# Nanobody edits against a DUF4124 domain-containing protein

A lone phenylalanine is the only aromatic residue in this largely helical, charge-rich site on a DUF4124 domain-containing protein from Variovorax sp. The binder is a 122-residue nanobody. All structures are computed, and every change in binding is a model's estimate rather than a measurement.

Target: MPPPHTSLSGVFAVAGSLLLCGSFAGDAHAQADDKGSAIYTCTDARGRTITADRPIADCADRQQRELGPSGTLRRTVDPEYTPREQAERDARSREAAAHASQASDQRRRDRALLMRYPSATSHDRERAEAMRQIDGMVETARKRIEDLGKERQALSGEMEFYRKDPSKAPGLLRQKLQDNDDSVAVQNRFIAGQEEERQRIAARFADERVRLDALWSSTGAPKAR

Starting nanobody: EVQLQASGGGLVQAGGSLRLSCAASGSDIIILSMAWYRQSPGKERELVAKSAGRTTSYADSVKGRFTISNDAAKNTVDLQMNSLKPEDTAVYYCNANAYVLDGIWVVPQDVWGQGTQVTVSS

Computed backbone of the complex, before any changes:
């Protein structure tokens, strides 16, 4: 098992692809074949219709229609955007894509929650089981401390022969006393870790419950036969 | 919280006997050892007898006259004092070393009871 060597990193990995859906899907219409030189038309700022045999400079800031010789619409010609206008359009597209991705992620999370916890009873049962497992681990550690206490009683009795000069006690006896102290400390740290885990589990179930109550009321209500 | 309750002191004639008793009370305690100490006026507190596991020990001045015994199920320790002498006059204190619950931690503590007066008249 490799040792951990990364610093704490709470940064979310931003792996979302931004979809740029700007004006690429313009209103081009495919019509019957109309070969020949293109005709361009647009409406100027004063409402006048302009027609030309090439793109109209006075309408560069607005949509133009490219027509065939018979007047059939070939395609639309998009406005020429300034760099600022293009940046604004791109920003709006990225924001829309981010919102759509966020909504899709939420739906997936909600579905997973409902699959895991189909009812309030099932959610309550899983919380209780997780808490019982922690209680069992704490109880086991406390029983281990009880056994260490019995061992400590015996070691204290052996040390009584050296009460007047503890430095004369055998090194093995002094080491066993230290090992006993260290073992109690290990058990205490384990118990503290389990109490922290209890708090994390309680918080997780409480947060889940808020969302699950909303989901159950809208999707999981009991149905008539 | 661990508490020690000592009893059994009093006035007795030289050559007499007394029995001191000490009970530890409190939840979730593990007694490691229990002991009796005494303090005479103008002197330092001294160990009289100690019970740790299966081992008992005594101060030289009381060997053969005092007997310490414990009851692990009741968390009690008794001191039977026989052939009492005027120099045994002192306040006798019960002491326990225990693992106790302090919040979530199990920690060693040194707990003392209230003293009980033993007076041996000549």
């Amino acid at each position: 098992m490799p040792p951990p060597h990364t610093s704490l990193s709470g940064v979310f990995a931003v792996a979302g692809s931004l979809l740029l859906c700007g004006s690429f899907a313009g209103d081009a219409h495919a019509q019957a074949d109309d070969k020949g030189s293109a005709i361009y038309t647009c409406t100027d700022a004063r409402g006048r219709t302009i027609t030309a045999d090439r793109p109209i400079a006075d309408c560069a800031d607005r949509q133009q229609r490219e027509l065939g010789p018979s007047g059939t619409l070939r395609r639309t010609v998009d406005p020429e955007y300034t760099p600022r206008e293009q940046a604004e359009r791109d920003a709006r597209s990225r924001e829309a894509a981010a919102h759509a991705s966020q909504a899709s992620d939420q739906r997936r999370r909600d579905r997973a929650l409902l699959m895991r916890y189909p009812s309030a009873t099932s959610h309550d049962r899983e919380r209780a089981e997780a808490m019982r497992q922690i209680d069992g681990m704490v109880e086991t550690a406390r029983k281990r401390i009880e056994d260490l206490g019995k061992e400590r009683q015996a070691l204290s009795g052996e040390m009584e022969f050296y009460r007047k000069d503890p430095s004369k006690a055998p090194g093995l006896l002094r080491q066993k006393l230290q090992d006993n102290d260290d073992s109690v400390a290990v058990q205490n740290r384990f118990i503290a870790g389990q109490e922290e885990e209890r708090q994390r589990i309680a918080a997780r179930f409480a947060d889940e419950r808020v969302r699950l109550d909303a989901l159950w009321s809208s999707t999981g209500a009991p149905k008539a036969r | 919280e661990v508490q020690l309750q000592a009893s059994g002191g009093g006035l007795v004639q030289a050559g007499g006997s007394l029995r001191l008793s000490c009970a530890a009370s409190g939840s979730d305690i593990i007694i490691l050892s229990m002991a009796w100490y005494r303090q005479s006026p103008g002197k330092e507190r001294e160990l009289v007898a100690k019970s740790a596991g299966r081992t008992t020990s005594y101060a030289d001045s009381v060997k053969g006259r005092f007997t310490i015994s414990n009851d692990a199920a009741k968390n009690t320790v008794d001191l039977q004092m026989n052939s009492l002498k005027p120099e045994d006059t002192a306040v006798y204190y019960c002491n326990a070393n225990a693992y106790v619950l302090d919040g979530i931690w199990v920690v060693p503590q040194d707990v003392w009871g209230q003293g009980t007066q033993v007076t041996v008249s000549s």

Numbering is sequential along each chain, not an antibody scheme. Edits are always in the binder, and each mutant is built on and compared with the reference, the best design so far.

## K50→I and Y58→V

It would seem that these CDR2 edits leave predicted affinity much higher, and both are carried forward. K50 forms a salt bridge with target E160, whereas I50 packs against target G157, E160 and F161. Y58 only grazes target R163, and V58 has no steady contact.

The pose shifts. Binder L47, A52 and T55 lose packing, while framework Y37 gains hydrogen bonds to target E160 and R163. A nonpolar side chain plausibly suits the surface between glycine and phenylalanine, though neither edit is tested alone.

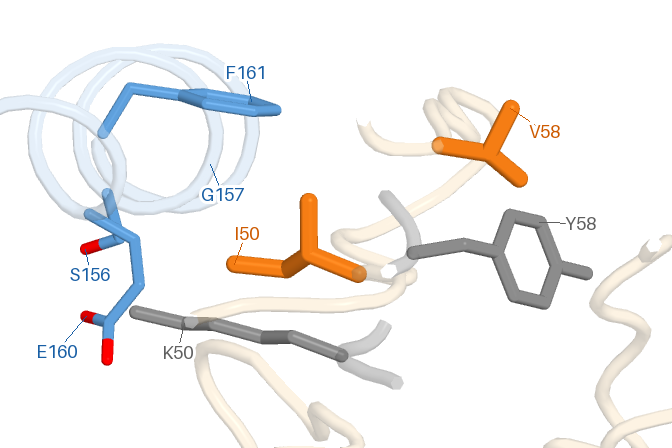
K50→I and Y58→V with target G157, E160 and F161; old side chains are gray, new ones orange and target residues blue. Dashes in these pictures mark polar contacts in a single prediction; some don't hold up in repeat predictions, and the text doesn't count them.

## L101→I and Q109→E

Swapped into the reference, these CDR3 edits severely impair predicted binding. L101 packs against target R142, Q109 has no steady contact, and the mutant cannot be placed reliably. Branching nearer the backbone may fit the arginine less well.

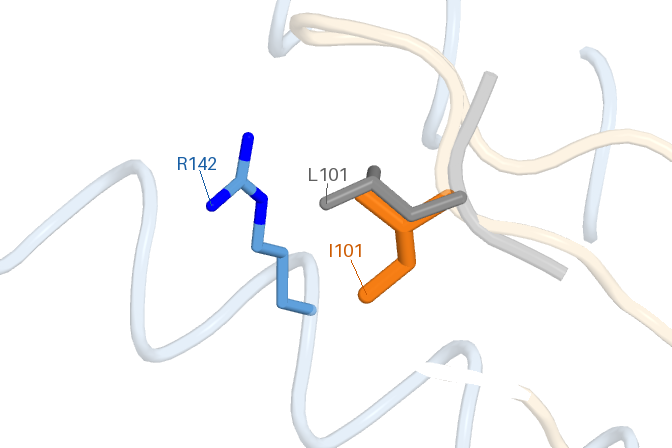
L101→I with target R142.

## L32→M and L101→A

L32→M with L101→A — predicted call: much worse. In the reference, CDR1 L32 rests on target G149 and R152, and L101 on target R142. No dependable pose emerges. Methionine is more flexible than leucine and alanine is shorter, so either contact could suffer.

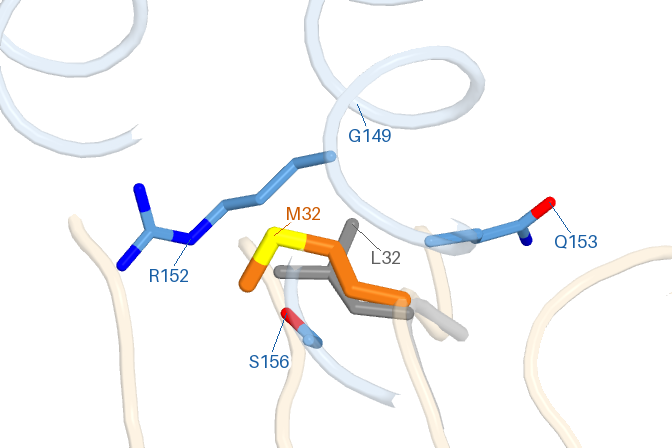
L32→M with target G149, R152, Q153 and S156.

## I50→W and D110→E

These edits appear to leave predicted affinity lower. W50 keeps target G157 and E160 but trades F161 for S156. In CDR3, D110 forms a salt bridge with target R163 that E110 lacks despite its identical charge, suggesting that length matters.

Binder L47 gains packing on target R163, but Y37 loses target E160 and E44 loses its salt bridge to target K164. The reference stands.

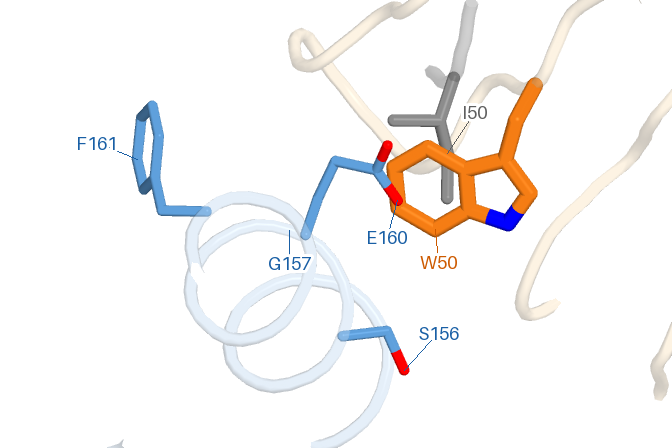
I50→W with target S156, G157, E160 and F161.

## L32→E and I104→V

Introduced into the reference, this pair sharply weakens modelled binding and leaves the pose uncertain. L32→E puts a charge against target G149, a likely cost even with target R152 nearby. CDR3 I104 packs on target A192 and E195 and makes a backbone hydrogen bond to R142; valine may be too short for that packing.

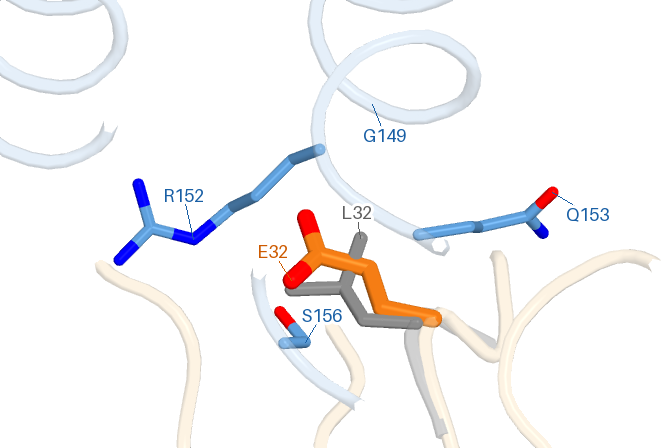
L32→E, overlaid on the reference pose, with target G149, R152, Q153 and S156.

## L101→A and V106→R

L101→A with V106→R — predicted call: much worse. CDR3 V106 packs on target I145 and makes a backbone hydrogen bond to N188. The mutant has no reliable pose. A long, charged arginine probably suits this nonpolar contact poorly, and A101 offers less surface to target R142.

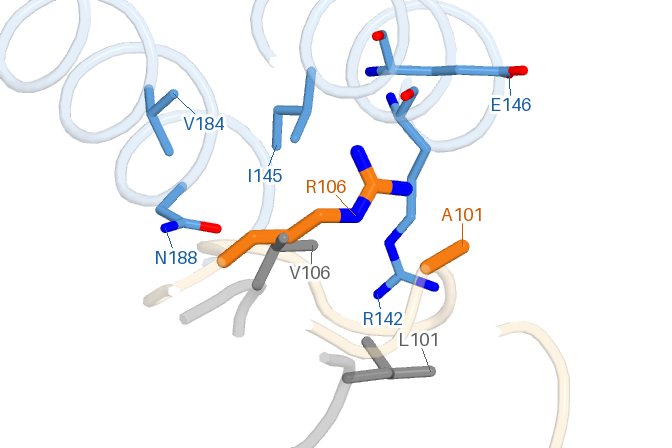
V106→R and L101→A, overlaid on the reference pose, with target R142, I145, V184 and N188.

## A52→H and N95→Q

It would seem that these edits leave predicted affinity far lower, with no settled pose. CDR2 A52 lightly brushes target Q153 and G157, and CDR3 N95 hydrogen-bonds to target R163. Histidine may crowd the helix, while glutamine may overshoot the arginine.

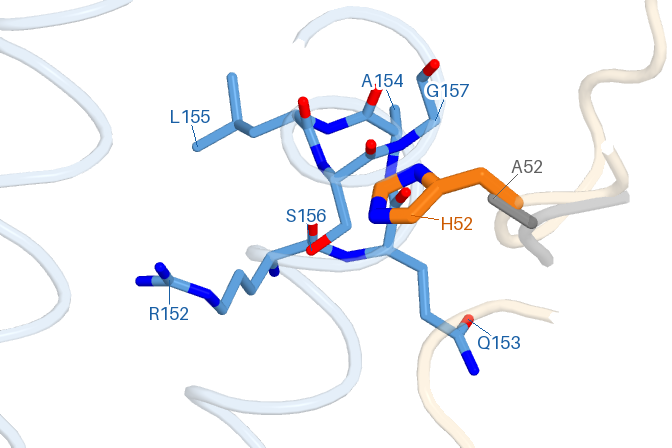
A52→H, overlaid on the reference pose, with target Q153, S156 and G157.

## I104→S and W105→N

Swapped into the reference, these edits greatly impair predicted binding. I104 covers target A192 and E195, and W105 covers target N188 and A192. The mutant's placement is unresolved, plausibly because smaller polar residues strip CDR3 of much of its hydrophobic surface.

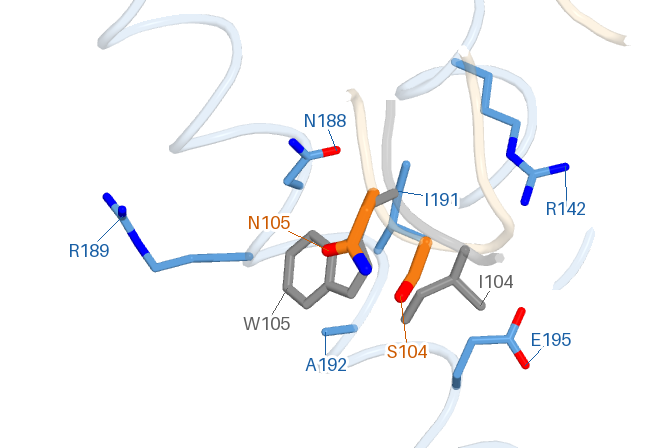
I104→S and W105→N with target R142, N188, A192 and E195.

## A52→T and Q109→E

A52→T with Q109→E — predicted call: much worse. Where A52 skims target Q153 and G157, T52 packs on Q153 and A154, but in a different pose. Neither Q109 nor E109 holds a steady contact. Threonine may displace the binder, although Q109→E now appears in two weaker mutants and could also contribute.

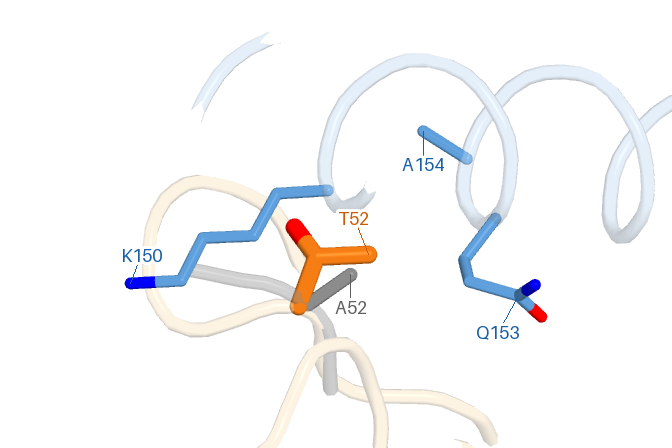
A52→T, with the reference binder overlaid on the new pose, beside target K150, Q153 and A154.

## I30→D and A52→L

This pair appears to leave predicted affinity much lower, and no trustworthy pose results. CDR1 I30 packs against target E146, so aspartate would bring like charges together. Leucine at binder position 52 may need more room than target Q153 and G157 allow.

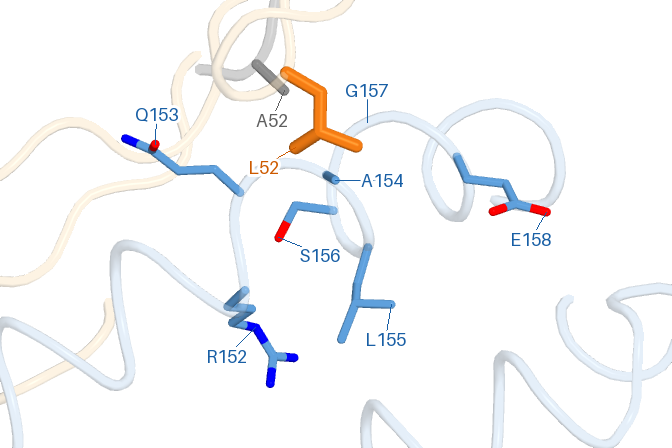
A52→L, overlaid on the reference pose, with target Q153, A154 and G157.

## S33→E and L101→T

Placed in the reference, these edits heavily impair modelled binding and leave the complex ill-defined. CDR1 S33 only grazes target S156, where glutamate adds bulk and charge. Threonine replaces the leucine lying on target R142. Every replacement of L101 fares badly, implying a preference for leucine, though each comes with a second edit.

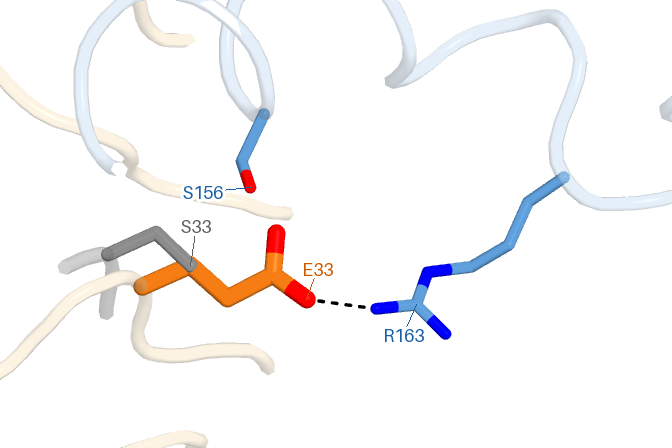
S33→E with target S156 and R163.

## I30→L and N97→W

I30→L with N97→W — predicted call: much worse. I30 rests on target E146, and CDR3 N97 sits at the fringe of target E160 and R163. No reliable pose is found. Tryptophan is the more drastic change and may crowd these charged residues, but the two effects cannot be separated.

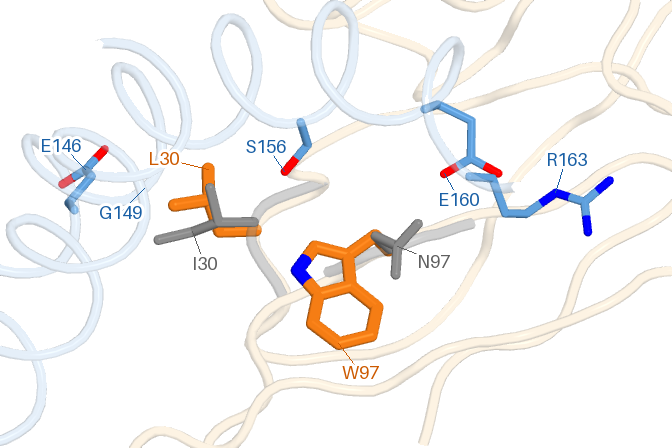
I30→L and N97→W with target E146, G149, E160 and R163.

## A52→Q and G53→Y

It would seem that these CDR2 edits leave predicted affinity far lower, with an uncertain pose. A52 and G53 both lie lightly against target Q153. All the larger residues tried at position 52 occur in weaker mutants, consistent with limited room there.

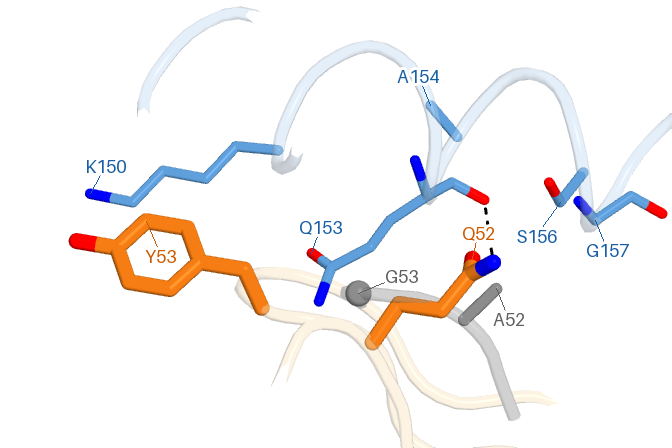
A52→Q and G53→Y with target Q153, A154 and G157.

## S57→R and P108→K

Swapped into the reference, these edits boost predicted binding, and both are retained. CDR2 R57 packs on target F161 as S57 does, perhaps offering the ring more surface. CDR3 P108 has no steady contact, whereas K108 packs on target R152 despite their like charges. Binder Y99 exchanges target I145 for R152. These contacts do not clearly explain the gain.

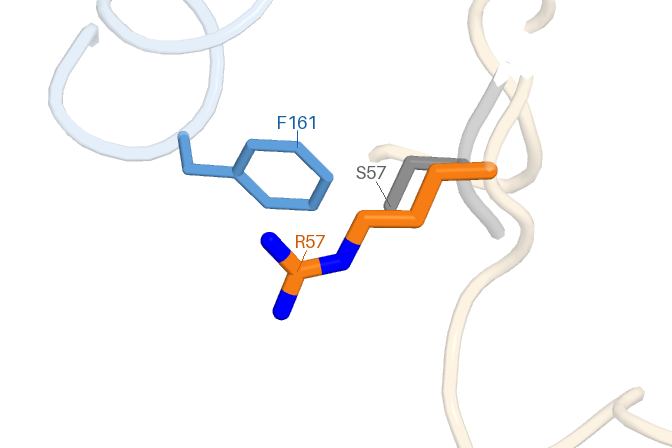
S57→R with target F161.

## I30→V and T55→L

I30→V with T55→L — predicted call: better, and this mutant becomes the reference. V30 keeps the contact I30 makes with target E146 and adds G149. CDR2 T55 has no steady contact, but L55 packs on target A154 and G157, whose small size plausibly leaves room for leucine.

Binder I29 also gains target E146, and Y99 returns from target R152 to I145. Either edit could account for the improvement.

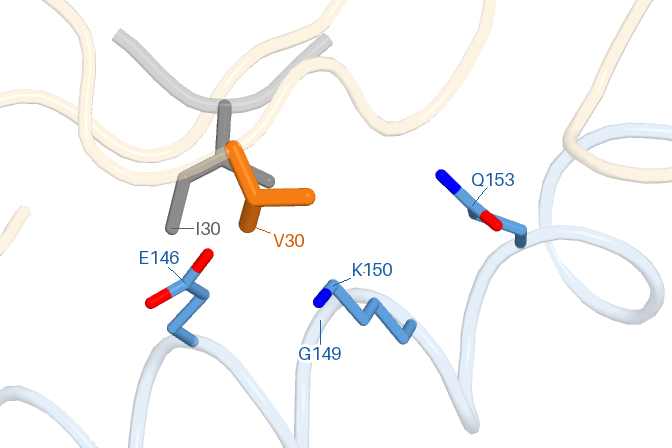
I30→V with target E146, G149, K150 and Q153.

## G103→A and D110→N

These CDR3 edits appear to leave predicted affinity much lower, without a dependable pose. G103 only brushes target R142, but glycine may permit a turn that alanine strains. N110 lacks the charge with which D110 pairs with target R163.

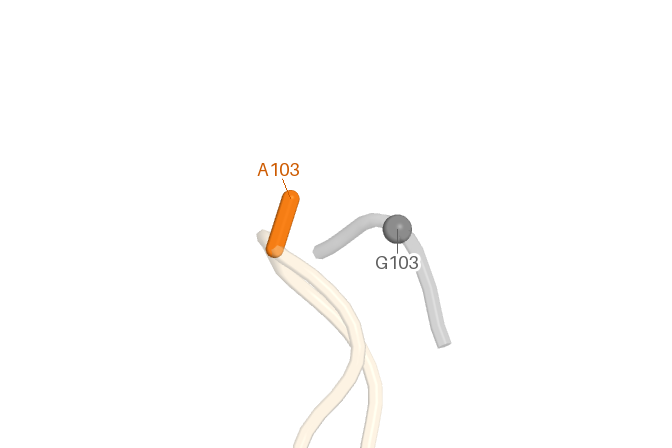
G103→A, with no target residue close enough to be drawn.

## G103→Y and V106→I

Introduced into the reference, this pair greatly impairs predicted binding. Y103, like G103, only grazes target R142. I106 keeps the packing on target I145 and the backbone bond to N188, and adds packing on V184 and N188.

However, binder I104 loses its backbone bond to target R142, Y99 loses target I145, and I29 loses target E146. The added bulk or the loss of glycine may unseat neighbouring residues.

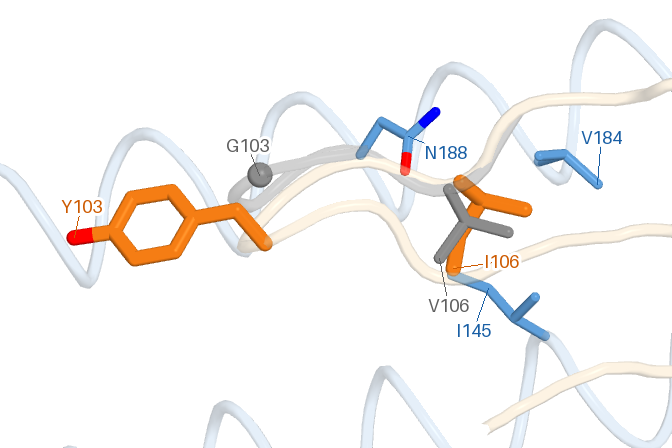
V106→I and G103→Y with target I145, V184 and N188.

## The resulting design

The best design carries I30→V, K50→I, T55→L, S57→R, Y58→V and P108→K. It is predicted to bind far better than the starting nanobody, with a confidently modelled interface.

Final nanobody: EVQLQASGGGLVQAGGSLRLSCAASGSDIVILSMAWYRQSPGKERELVAISAGRLTRVADSVKGRFTISNDAAKNTVDLQMNSLKPEDTAVYYCNANAYVLDGIWVVKQDVWGQGTQVTVSS

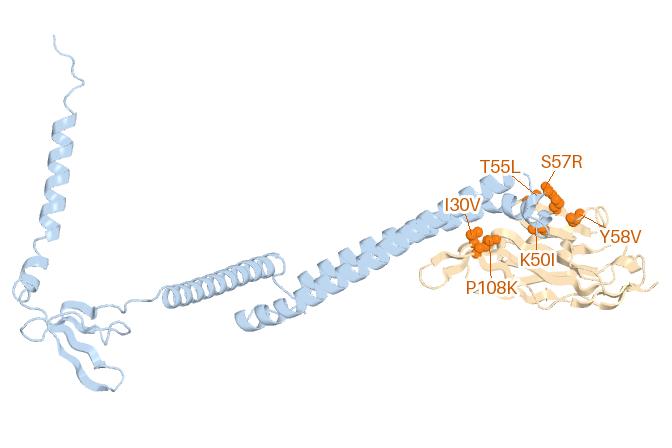
The final complex, with the target pale blue, the binder pale orange and side chains that differ from the start as orange spheres.

## What the target wants

The predictions favor aliphatic side chains against the small residues of the target helix: binder V30 and L32 at target G149, L55 at A154 and G157, and I50 between G157 and F161, with binder R57 also on that ring. In CDR3 they favor keeping L101 on target R142, I104 and W105 over A192, and Y99 and V106 on I145.

Polar partners suit the target's E160, R163 and K164. Binder Y37 hydrogen-bonds to E160 and R163, N95 and D110 engage R163, and E44 pairs with K164.

The predictions disfavor enlarging binder A52, replacing G103 or D110, putting tryptophan at 50 or 97, and adding charge at 30, 32 or 106. Because all edits come in pairs, each single-position preference remains an inference.